The target, a DUF6314 domain-containing protein from the Alteromonas/Salinimonas group: MPGLKDFAGAWRLNRTIVQRNGETFVFEGAANFTWHEQRLKYKEVGLVMAPNGKKLPAERTYFWQAGSGGQIDVLFDDNRYFHSFSSLVPHAEHLCGKDDYKVDYVFRRWPIWESEWQVTGPRKDYAMRSRYEPD

The starting antibody Fv: VH: EVQLVQSGAEVKKPGESLRISCKGSGYTSRYYMDTWVRQMPGKGLEWMGRIFPEFSDTNYSPSFQGHVTISADKSISTAYLQWSSLKASDTAMYYCARIDDRRRRAAYYWGQGTLVTVSS VL: DIQMTQSPSSLSASVGDRVTITCRASQSIDYDLNWYQQKPGKAPKLLIYAASDLQSGVPSRFSGSGSGTDFTLTISSLQPEDFATYYCQQDLYSRSYTFGQGTKVEIK

Structure prediction before any mutation:
Amino acid sequence: MPGLKDFAGAWRLNRTIVQRNGETFVFEGAANFTWHEQRLKYKEVGLVMAPNGKKLPAERTYFWQAGSGGQIDVLFDDNRYFHSFSSLVPHAEHLCGKDDYKVDYVFRRWPIWESEWQVTGPRKDYAMRSRYEPD
Amino acid sequence: EVQLVQSGAEVKKPGESLRISCKGSGYTSRYYMDTWVRQMPGKGLEWMGRIFPEFSDTNYSPSFQGHVTISADKSISTAYLQWSSLKASDTAMYYCARIDDRRRRAAYYWGQGTLVTVSS
Amino acid sequence: DIQMTQSPSSLSASVGDRVTITCRASQSIDYDLNWYQQKPGKAPKLLIYAASDLQSGVPSRFSGSGSGTDFTLTISSLQPEDFATYYCQQDLYSRSYTFGQGTKVEIK
């Protein structure tokens, strides 16, 4: 069962993003968790392939840190709260304005792990599955 | 449940320094923002600035940047508003309010206010 | 720097009247708009957050609507205890928390 420290380092990252209309985007890249004091800076960098085959660079930053009760707290890069999870409760829900973000983490094949997102809102309706493998 | 208790009313002269406080109790979440709001006599509410105590991350309204200092001590759940040199125009009611960042709610918890009177 | 403009600055109404207060942002703030009520000598009280979500314990006669730049607070049937000043406030991305100038509601 992974704790915060077990995520540190480099990961190969593959992601599929499926819109409500069936359009599929594919992301291929890397994720790095780097220590900054007592928290991990998560940075992913890669290319998103649109359904038409066009590739666009993409990146995303979060902070992961120890929360209460053995949880991991995930924050946006401006330190605003996103969600918390643990290996015992590997799911969360976050409401951001009118957008609903639901996540499930899968650790049963550690050190290979996944996140599965469902995002719904006035202008958003997609599912996203990310697979992380040690680099 | 969070309760915010502000320090007592102040009567000061122009040029004096002052620090007022806002102490929270009953709240256990580490992800909160404290904001300060000025209300001059007979006037509306003016946002002054806010702090994320967990990160010591402070942002000021342009109207108050450089005029006041906002700080916090998260170990005692307390935010501070400070002037190095008060002016008569600083006479106002000052409120603190707390925002729970985990729920993204507006400022639900308010202090009772601190009246600051600056006169010669 | 986001400016918030309320209209009207004041109004007089009778008990039972429908009251509408508008608020306009100088740029889009999506749904990041809150409404507060303030009575003389008291701290403000949150009524509506996220443009339309009613805060717990607030009577259902209060409602909010709008998105982007134009927002409305409605009191469907004004009560004597609703005599107060009302403020809109933007909180876009937690960067600033600018208030409108306020709307004083007086019972006729």
């Amino acid at each position: 069962m992974p704790g915060l420290k077990d995520f540190a380092g480099a990961w190969r990252l593959n992601r599929t993003i499926v819109q409500r209309n069936g359009e599929t985007f594919v992301f291929e890249g890397a994720a790095n968790f780097t220590w900054h004091e007592q928290r991990l800076k998560y940075k992913e960098v890669g290319l998103v392939m649109a359904p038409n085959g066009k590739k666009l660079p993409a990146e995303r930053t979060y902070f992961w840190q120890a929360g209460s009760g053995g949880q991991i707290d995930v924050l946006f890069d401006d330190n605003r709260y996103f969600h918390s999870f643990s290996s015992l409760v590997p799911h969360a829900e976050h409401l951001c304005g009118k957008d609903d973000y639901k996540v499930d983490y899968v650790f049963r094949r550690w050190p290979i792990w996944e996140s599965e997102w469902q995002v719904t809102g006035p202008r958003k309706d997609y599912a996203m599955r990310s697979r992380y493998e040690p680099d | 449940e969070v309760q915010l208790v502000q320090s007592g009313a102040e009567v000061k002269k122009p040029g004096e320094s002052l620090r007022i406080s806002c102490k929270g109790s009953g709240y256990t979440s580490r992800y909160y923002m404290d904001t300060w709001v000025r209300q001059m006599p007979g006037k509306g509410l003016e946002w002054m600035g806010r702090i994320f105590p967990e990160f010591s991350d402070t942002n000021y309204s342009p109207s108050f940047q450089g005029h006041v200092t906002i700080s916090a001590d998260k170990s005692i759940s307390t935010a501070y508003l400070q002037w190095s040199s008060l002016k008569a125009s600083d006479t106002a009611m000052y409120y603190c309010a707390r925002i729970d960042d985990r729920r993204r709610r507006a400022a639900y918890y308010w202090g009772q206010g601190t009246l600051v009177t600056v006169s010669s | 720097d986001i400016q918030m403009t309320q209209s009207p600055s004041s109004l007089s109404a009778s008990v039972g009247d429908r009251v509408t207060i508008t608020c306009r942002a100088s740029q889009s703030i999506d749904y990041d708009l809150n409404w507060y009520q303030q009575k003389p000598g008291k701290a403000p009280k949150l009524l509506i957050y996220a443009a339309s979500d009613l805060q717990s314990g607030v009577p259902s006669r209060f409602s909010g609507s709008g998105s982007g730049t134009d927002f409305t607070l409605t009191i469907s049937s004004l009560q004597p205890e609703d005599f107060a000043t009302y403020y809109c406030q933007q909180d876009l991305y937690s960067r600033s928390y600018t208030f409108g100038q306020g709307t004083k509601v007086e019972i006729k």

The site centred on a target loop running from Asp77 to Tyr81. Strand residues including Gln65, Asp73 and Leu75 faced VH, while Lys98, Pro122 and Arg123 faced VL. Numbering is sequential along each chain; binder residues carry VH or VL, and unprefixed residues belong to the target. All structures and binding outcomes here were computed, not measured.

Trial 1 was the VL D53Y substitution, which sharply reduced predicted affinity. VL Asp53, in CDR-L2, had formed a salt bridge with Lys98, and the tyrosine variant could not be placed reliably on the target. Removing the charge that complemented this lysine was the likely cost, and the starting design stayed.

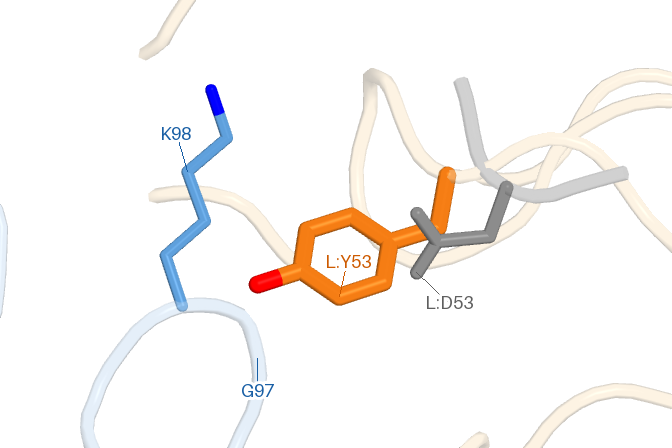
VL D53Y near target Gly97 and Lys98, with the old side chain gray, the new one orange and target residues blue. Each close-up shows one of several predicted models, with close polar atoms joined by dashes; the text counts only contacts that most of the models share.

Trial 2 set VL Y31F against the starting design: about equivalent in modelled binding. In CDR-L1, VL Tyr31 had rested against Lys98, and phenylalanine kept that contact while reaching Pro122 and Arg123. The hydroxyl appeared dispensable, but the wider packing brought no clear gain, and the swap was not kept.

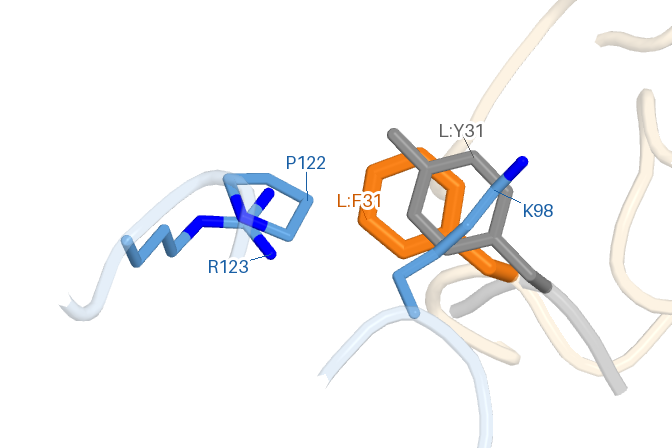
VL Y31F with target Lys98, Pro122 and Arg123.

In trial 3, the VL Y93D variant was predicted to be better able to bind. VL Tyr93, in CDR-L3, had made a backbone hydrogen bond to Arg80. Aspartate instead lay against Asp78, close to the negative charges of both that residue and Asp77. This would ordinarily be unfavourable, so the local contacts did not explain the gain. Elsewhere, VH Asp57 gained a hydrogen bond to Asn79, while VH Asp101 and VL Ala50 lost theirs to Tyr81 and Lys98, respectively. This variant became the current lead.

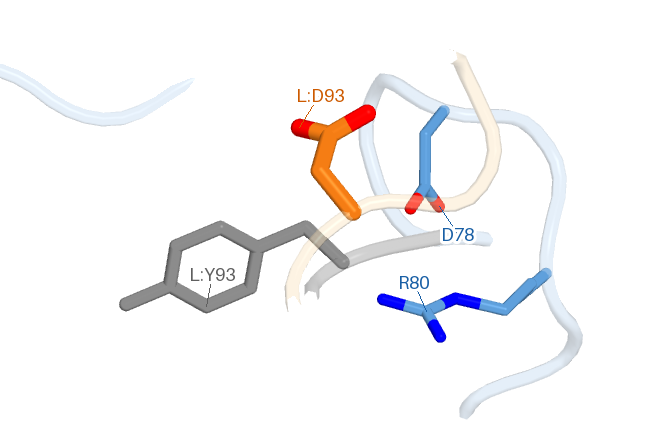
VL Y93D with target Asp78 and Arg80, the old binder laid onto the new pose.

Trial 4 tried VH D101T, and modelled binding rose. In the current lead, VH Asp101 of CDR-H3 had no stable partner on the target. Threonine packed against Arg80 and hydrogen-bonded to the Tyr81 backbone, and VH Arg102 also gained a hydrogen bond to Tyr81, although VL lost some contact with Asp78. A small, neutral polar residue apparently fitted this loop better than a carboxylate. The swap was carried forward.

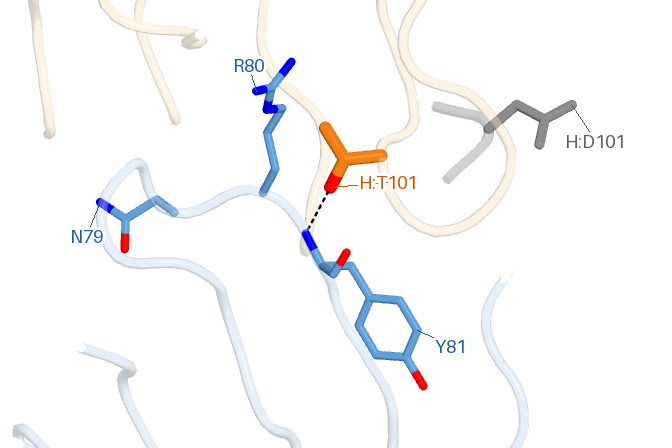
VH D101T with target Asn79, Arg80 and Tyr81, the old binder laid onto the new pose.

With VH R102F, in trial 5, predicted binding came out far weaker than for the current lead. VH Arg102 had both packed against Tyr81 and hydrogen-bonded to it; with phenylalanine, no dependable binding mode emerged. A rigid, nonpolar ring may have been a poor replacement for a flexible, positive side chain. The swap was dropped.

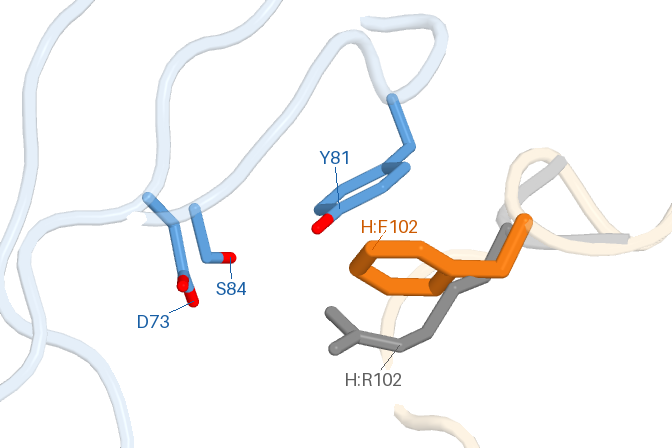
VH R102F laid onto the earlier pose, with target Asp73, Tyr81 and Ser84.

In trial 6, VH F55T seemed to diminish affinity, as computed. VH Phe55, in CDR-H2, had spread across Arg39, Gln65, Leu75 and Asn79, whereas threonine only grazed Arg39. It probably gave up that packing without supplying a useful interaction of its own, and it was not kept.

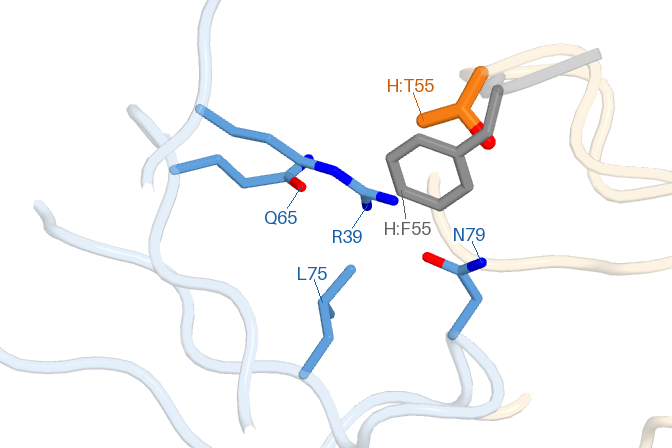
VH F55T with target Arg39, Gln65, Leu75 and Asn79.

The VH T101W substitution of trial 7 greatly reduced predicted affinity. Tryptophan still touched Arg80 but lacked threonine's hydrogen bond to the Tyr81 backbone. VL Asp91 and VL Tyr97 also lost hydrogen bonds to Arg80, suggesting that the bulky ring disturbed the fit of both chains around this arginine. Threonine stayed.

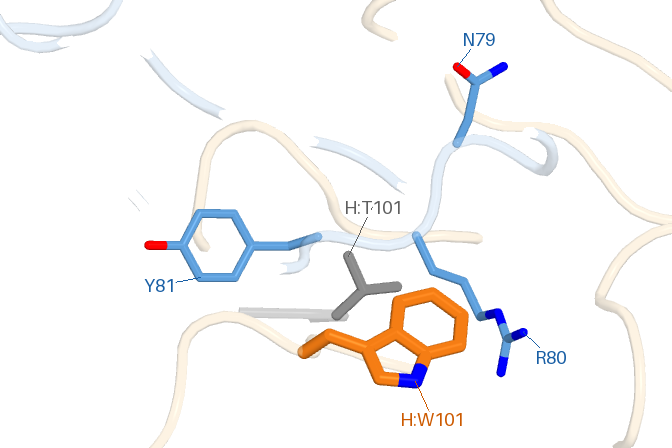
VH T101W with target Asn79, Arg80 and Tyr81.

Trial 8 set VH F55N/R102K/R103K plus VL S52D against the current lead: stronger, by prediction. VH Asn55 traded phenylalanine's broad packing for a hydrogen bond to Asn79, which threonine had not offered. VH Lys102 still lay against Tyr81 but lacked arginine's hydrogen bond, and VH position 103 had no consistent contact before or after. In CDR-L2, VL Asp52 replaced serine's hydrogen bond to Lys98 with a salt bridge, alongside that of VL Asp53. This charge pairing plausibly helped, but no swap could be credited alone. All four entered the current lead.

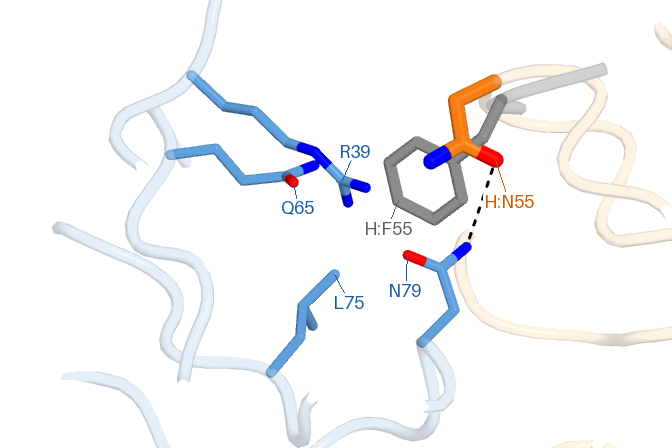
VH F55N with target Arg39, Gln65, Leu75 and Asn79.

In trial 9, the VH R104K variant was predicted to be about as able to bind as the current lead. VH Arg104, in CDR-H3, had leaned on Leu95, which lysine only brushed. That packing apparently mattered little, at least with the positive charge preserved. Arginine was retained.

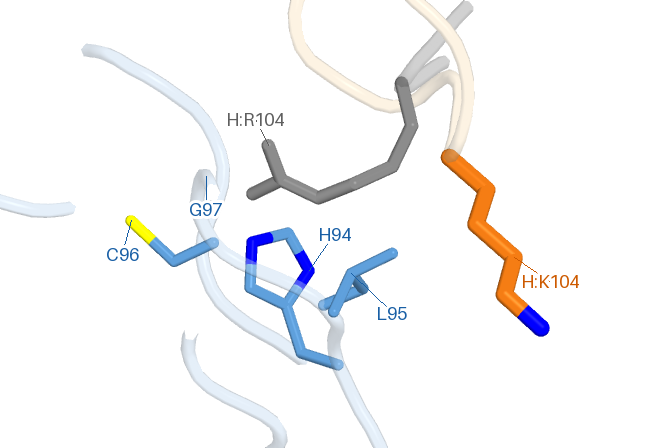
VH R104K with target His94, Leu95, Cys96 and Gly97.

Trial 10 tried VH Y31W/R104W/R105N with VL R95E, and modelled binding dropped steeply. VH Tyr31, in CDR-H1, had hydrogen-bonded to Gln65 and Asp73 while nestling against Asp73, Leu75 and Tyr81. VL Arg95, in CDR-L3, had formed a salt bridge with Asp77. VH Arg104 had touched Leu95, and VH Arg105 had no regular partner. The variant gave no trustworthy complex and was discarded. Losing the tyrosine hydroxyl or reversing a charge beside Asp77 could each have hurt, but the effects were not separated.

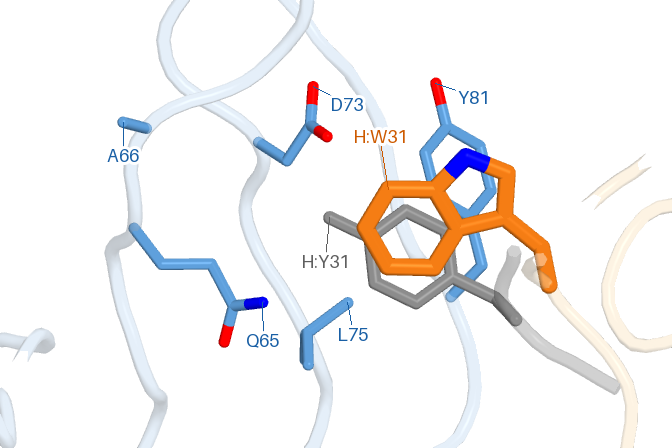
VH Y31W laid onto the earlier pose, with target Gln65, Ala66, Asp73, Leu75 and Tyr81.

With VH R50Q/N55I and VL Y31A/A50P, in trial 11, computed binding came out far weaker than for the current lead. In CDR-H2, VH Gln50 lost arginine's hydrogen bond to the Asp78 backbone, and VH Ile55 lost asparagine's to Asn79. VL Ala31 gave up the ring's packing against Lys98 and Pro122. VL Pro50, which has no amide hydrogen, touched Gly97 but lacked alanine's backbone hydrogen bond to Lys98. The binder shifted on the target, perhaps because both chains lost footholds together. None of these swaps was kept.

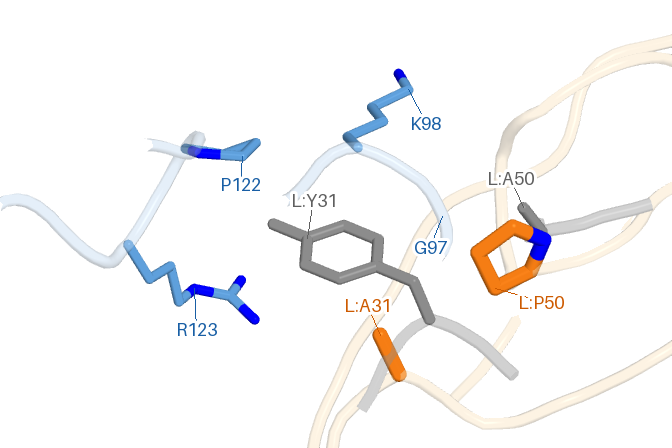
VL Y31A/A50P with target Gly97, Lys98, Pro122 and Arg123.

In trial 12, VH Y31K/E54R/D57S with VL S94Y seemed to diminish predicted affinity severely. Lysine removed the ring and hydroxyl of VH Tyr31. In CDR-H2, VH Glu54 had only skimmed Gln65, and VH Asp57 had rested on Asn79. VL Ser94, in CDR-L3, had hydrogen-bonded with Asp78 and fitted against it and Arg80, where tyrosine may have been too large. The variant's placement was too uncertain to identify a cause, and the current lead stood.

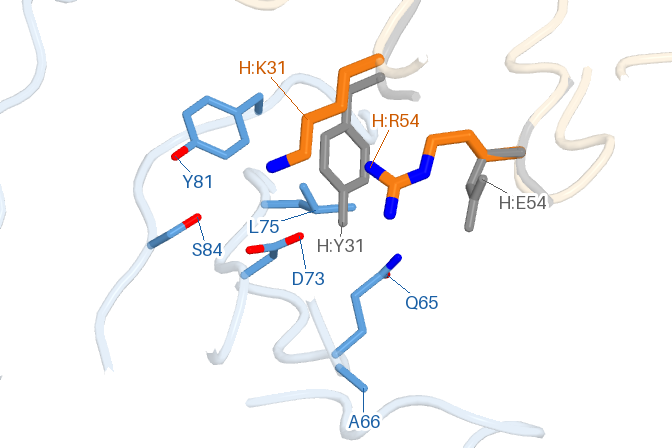
VH Y31K/E54R laid onto the earlier pose, with target Gln65, Ala66, Asp73, Leu75, Tyr81 and Ser84.

The substitutions of trial 13, VH Y31R/R104H/R105V with VL A50W, greatly reduced expected affinity. The binder moved, and VH Arg31 left tyrosine's patch for salt bridges with Glu93 and Asp100 and a hydrogen bond to Gln118. VH His104 lost the Leu95 contact, VH position 105 remained unengaged, and VL Trp50 exchanged a backbone hydrogen bond to Lys98 for packing against Lys98 and Pro122. VH Arg30 also let go of Ala66 and Asp73. The new salt bridges apparently could not make up for the disrupted arrangement, and the variant was set aside.

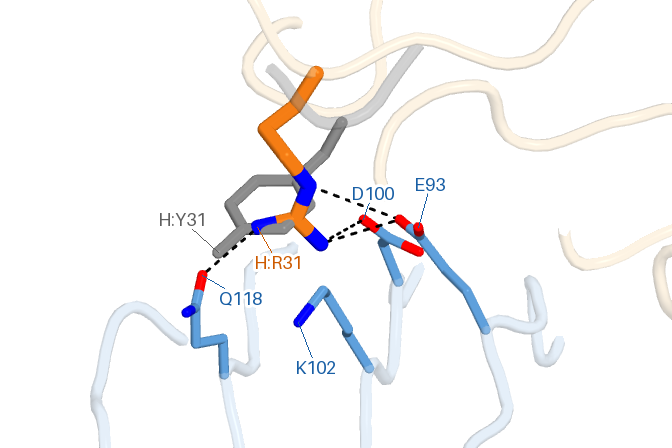
VH Y31R with target Glu93, Asp100, Lys102 and Gln118, the old binder laid onto the new pose.

Trial 14 set VH F52Y/N55P plus VL D52S/D93E against the current lead: far weaker in predicted binding. VH Tyr52, in CDR-H2, kept phenylalanine's packing against Asn79 and Arg80, while VH Pro55 touched Arg39 and Asn79 without asparagine's hydrogen bond. VL Ser52 returned from a salt bridge to a hydrogen bond with Lys98, and VL Glu93 scarcely reached Asp78, where aspartate had packed. VH Arg50 also lost its bond to the Asp78 backbone. These losses probably added up, and the swaps were rejected.

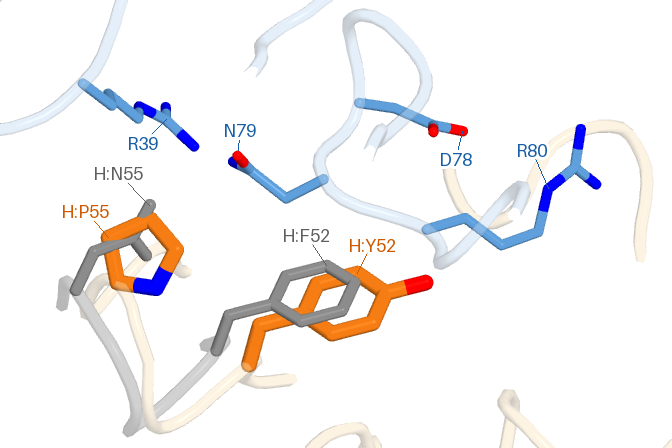
VH F52Y/N55P with target Arg39, Asp78, Asn79 and Arg80.

The best design was therefore that of trial 8, predicted to bind far better than the start, with a confidently modelled interface. It carried VH F55N/D101T/R102K/R103K and VL S52D/Y93D.

Its sequence: VH: EVQLVQSGAEVKKPGESLRISCKGSGYTSRYYMDTWVRQMPGKGLEWMGRIFPENSDTNYSPSFQGHVTISADKSISTAYLQWSSLKASDTAMYYCARIDTKKRRAAYYWGQGTLVTVSS VL: DIQMTQSPSSLSASVGDRVTITCRASQSIDYDLNWYQQKPGKAPKLLIYAADDLQSGVPSRFSGSGSGTDFTLTISSLQPEDFATYYCQQDLDSRSYTFGQGTKVEIK

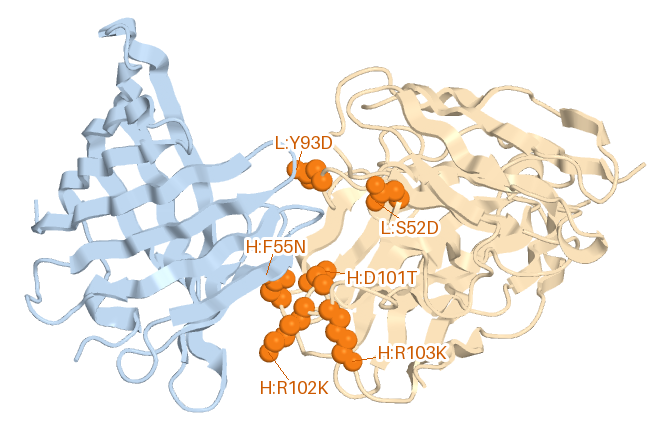
The whole final complex, with the target pale blue, the binder pale orange and side chains that differ from the start as orange spheres.

Overall, the predictions favoured a binder that held three patches together. At Gln65, Asp73 and Leu75, they favoured VH Tyr31, offering both ring and hydroxyl beside VH Arg30, although that tyrosine was only replaced in combinations. Along the Asp77 to Tyr81 loop, they favoured a small, neutral hydrogen-bonding residue at VH 101, a flexible positive one at VH 102, and either broad packing or a hydrogen bond from VH 55. VH Arg50, VL Ser94 and VL Arg95 supplied further polar contacts, and VL Asp93 was preferred for reasons that remained unclear. Around Lys98, they favoured carboxylates at VL 53 and probably VL 52, with either tyrosine or phenylalanine at VL 31.

The changes to avoid, by these predictions, were aromatic residues at VH 101, VH 102 or VL 53, threonine at VH 55, and combinations that stripped several established polar contacts at once.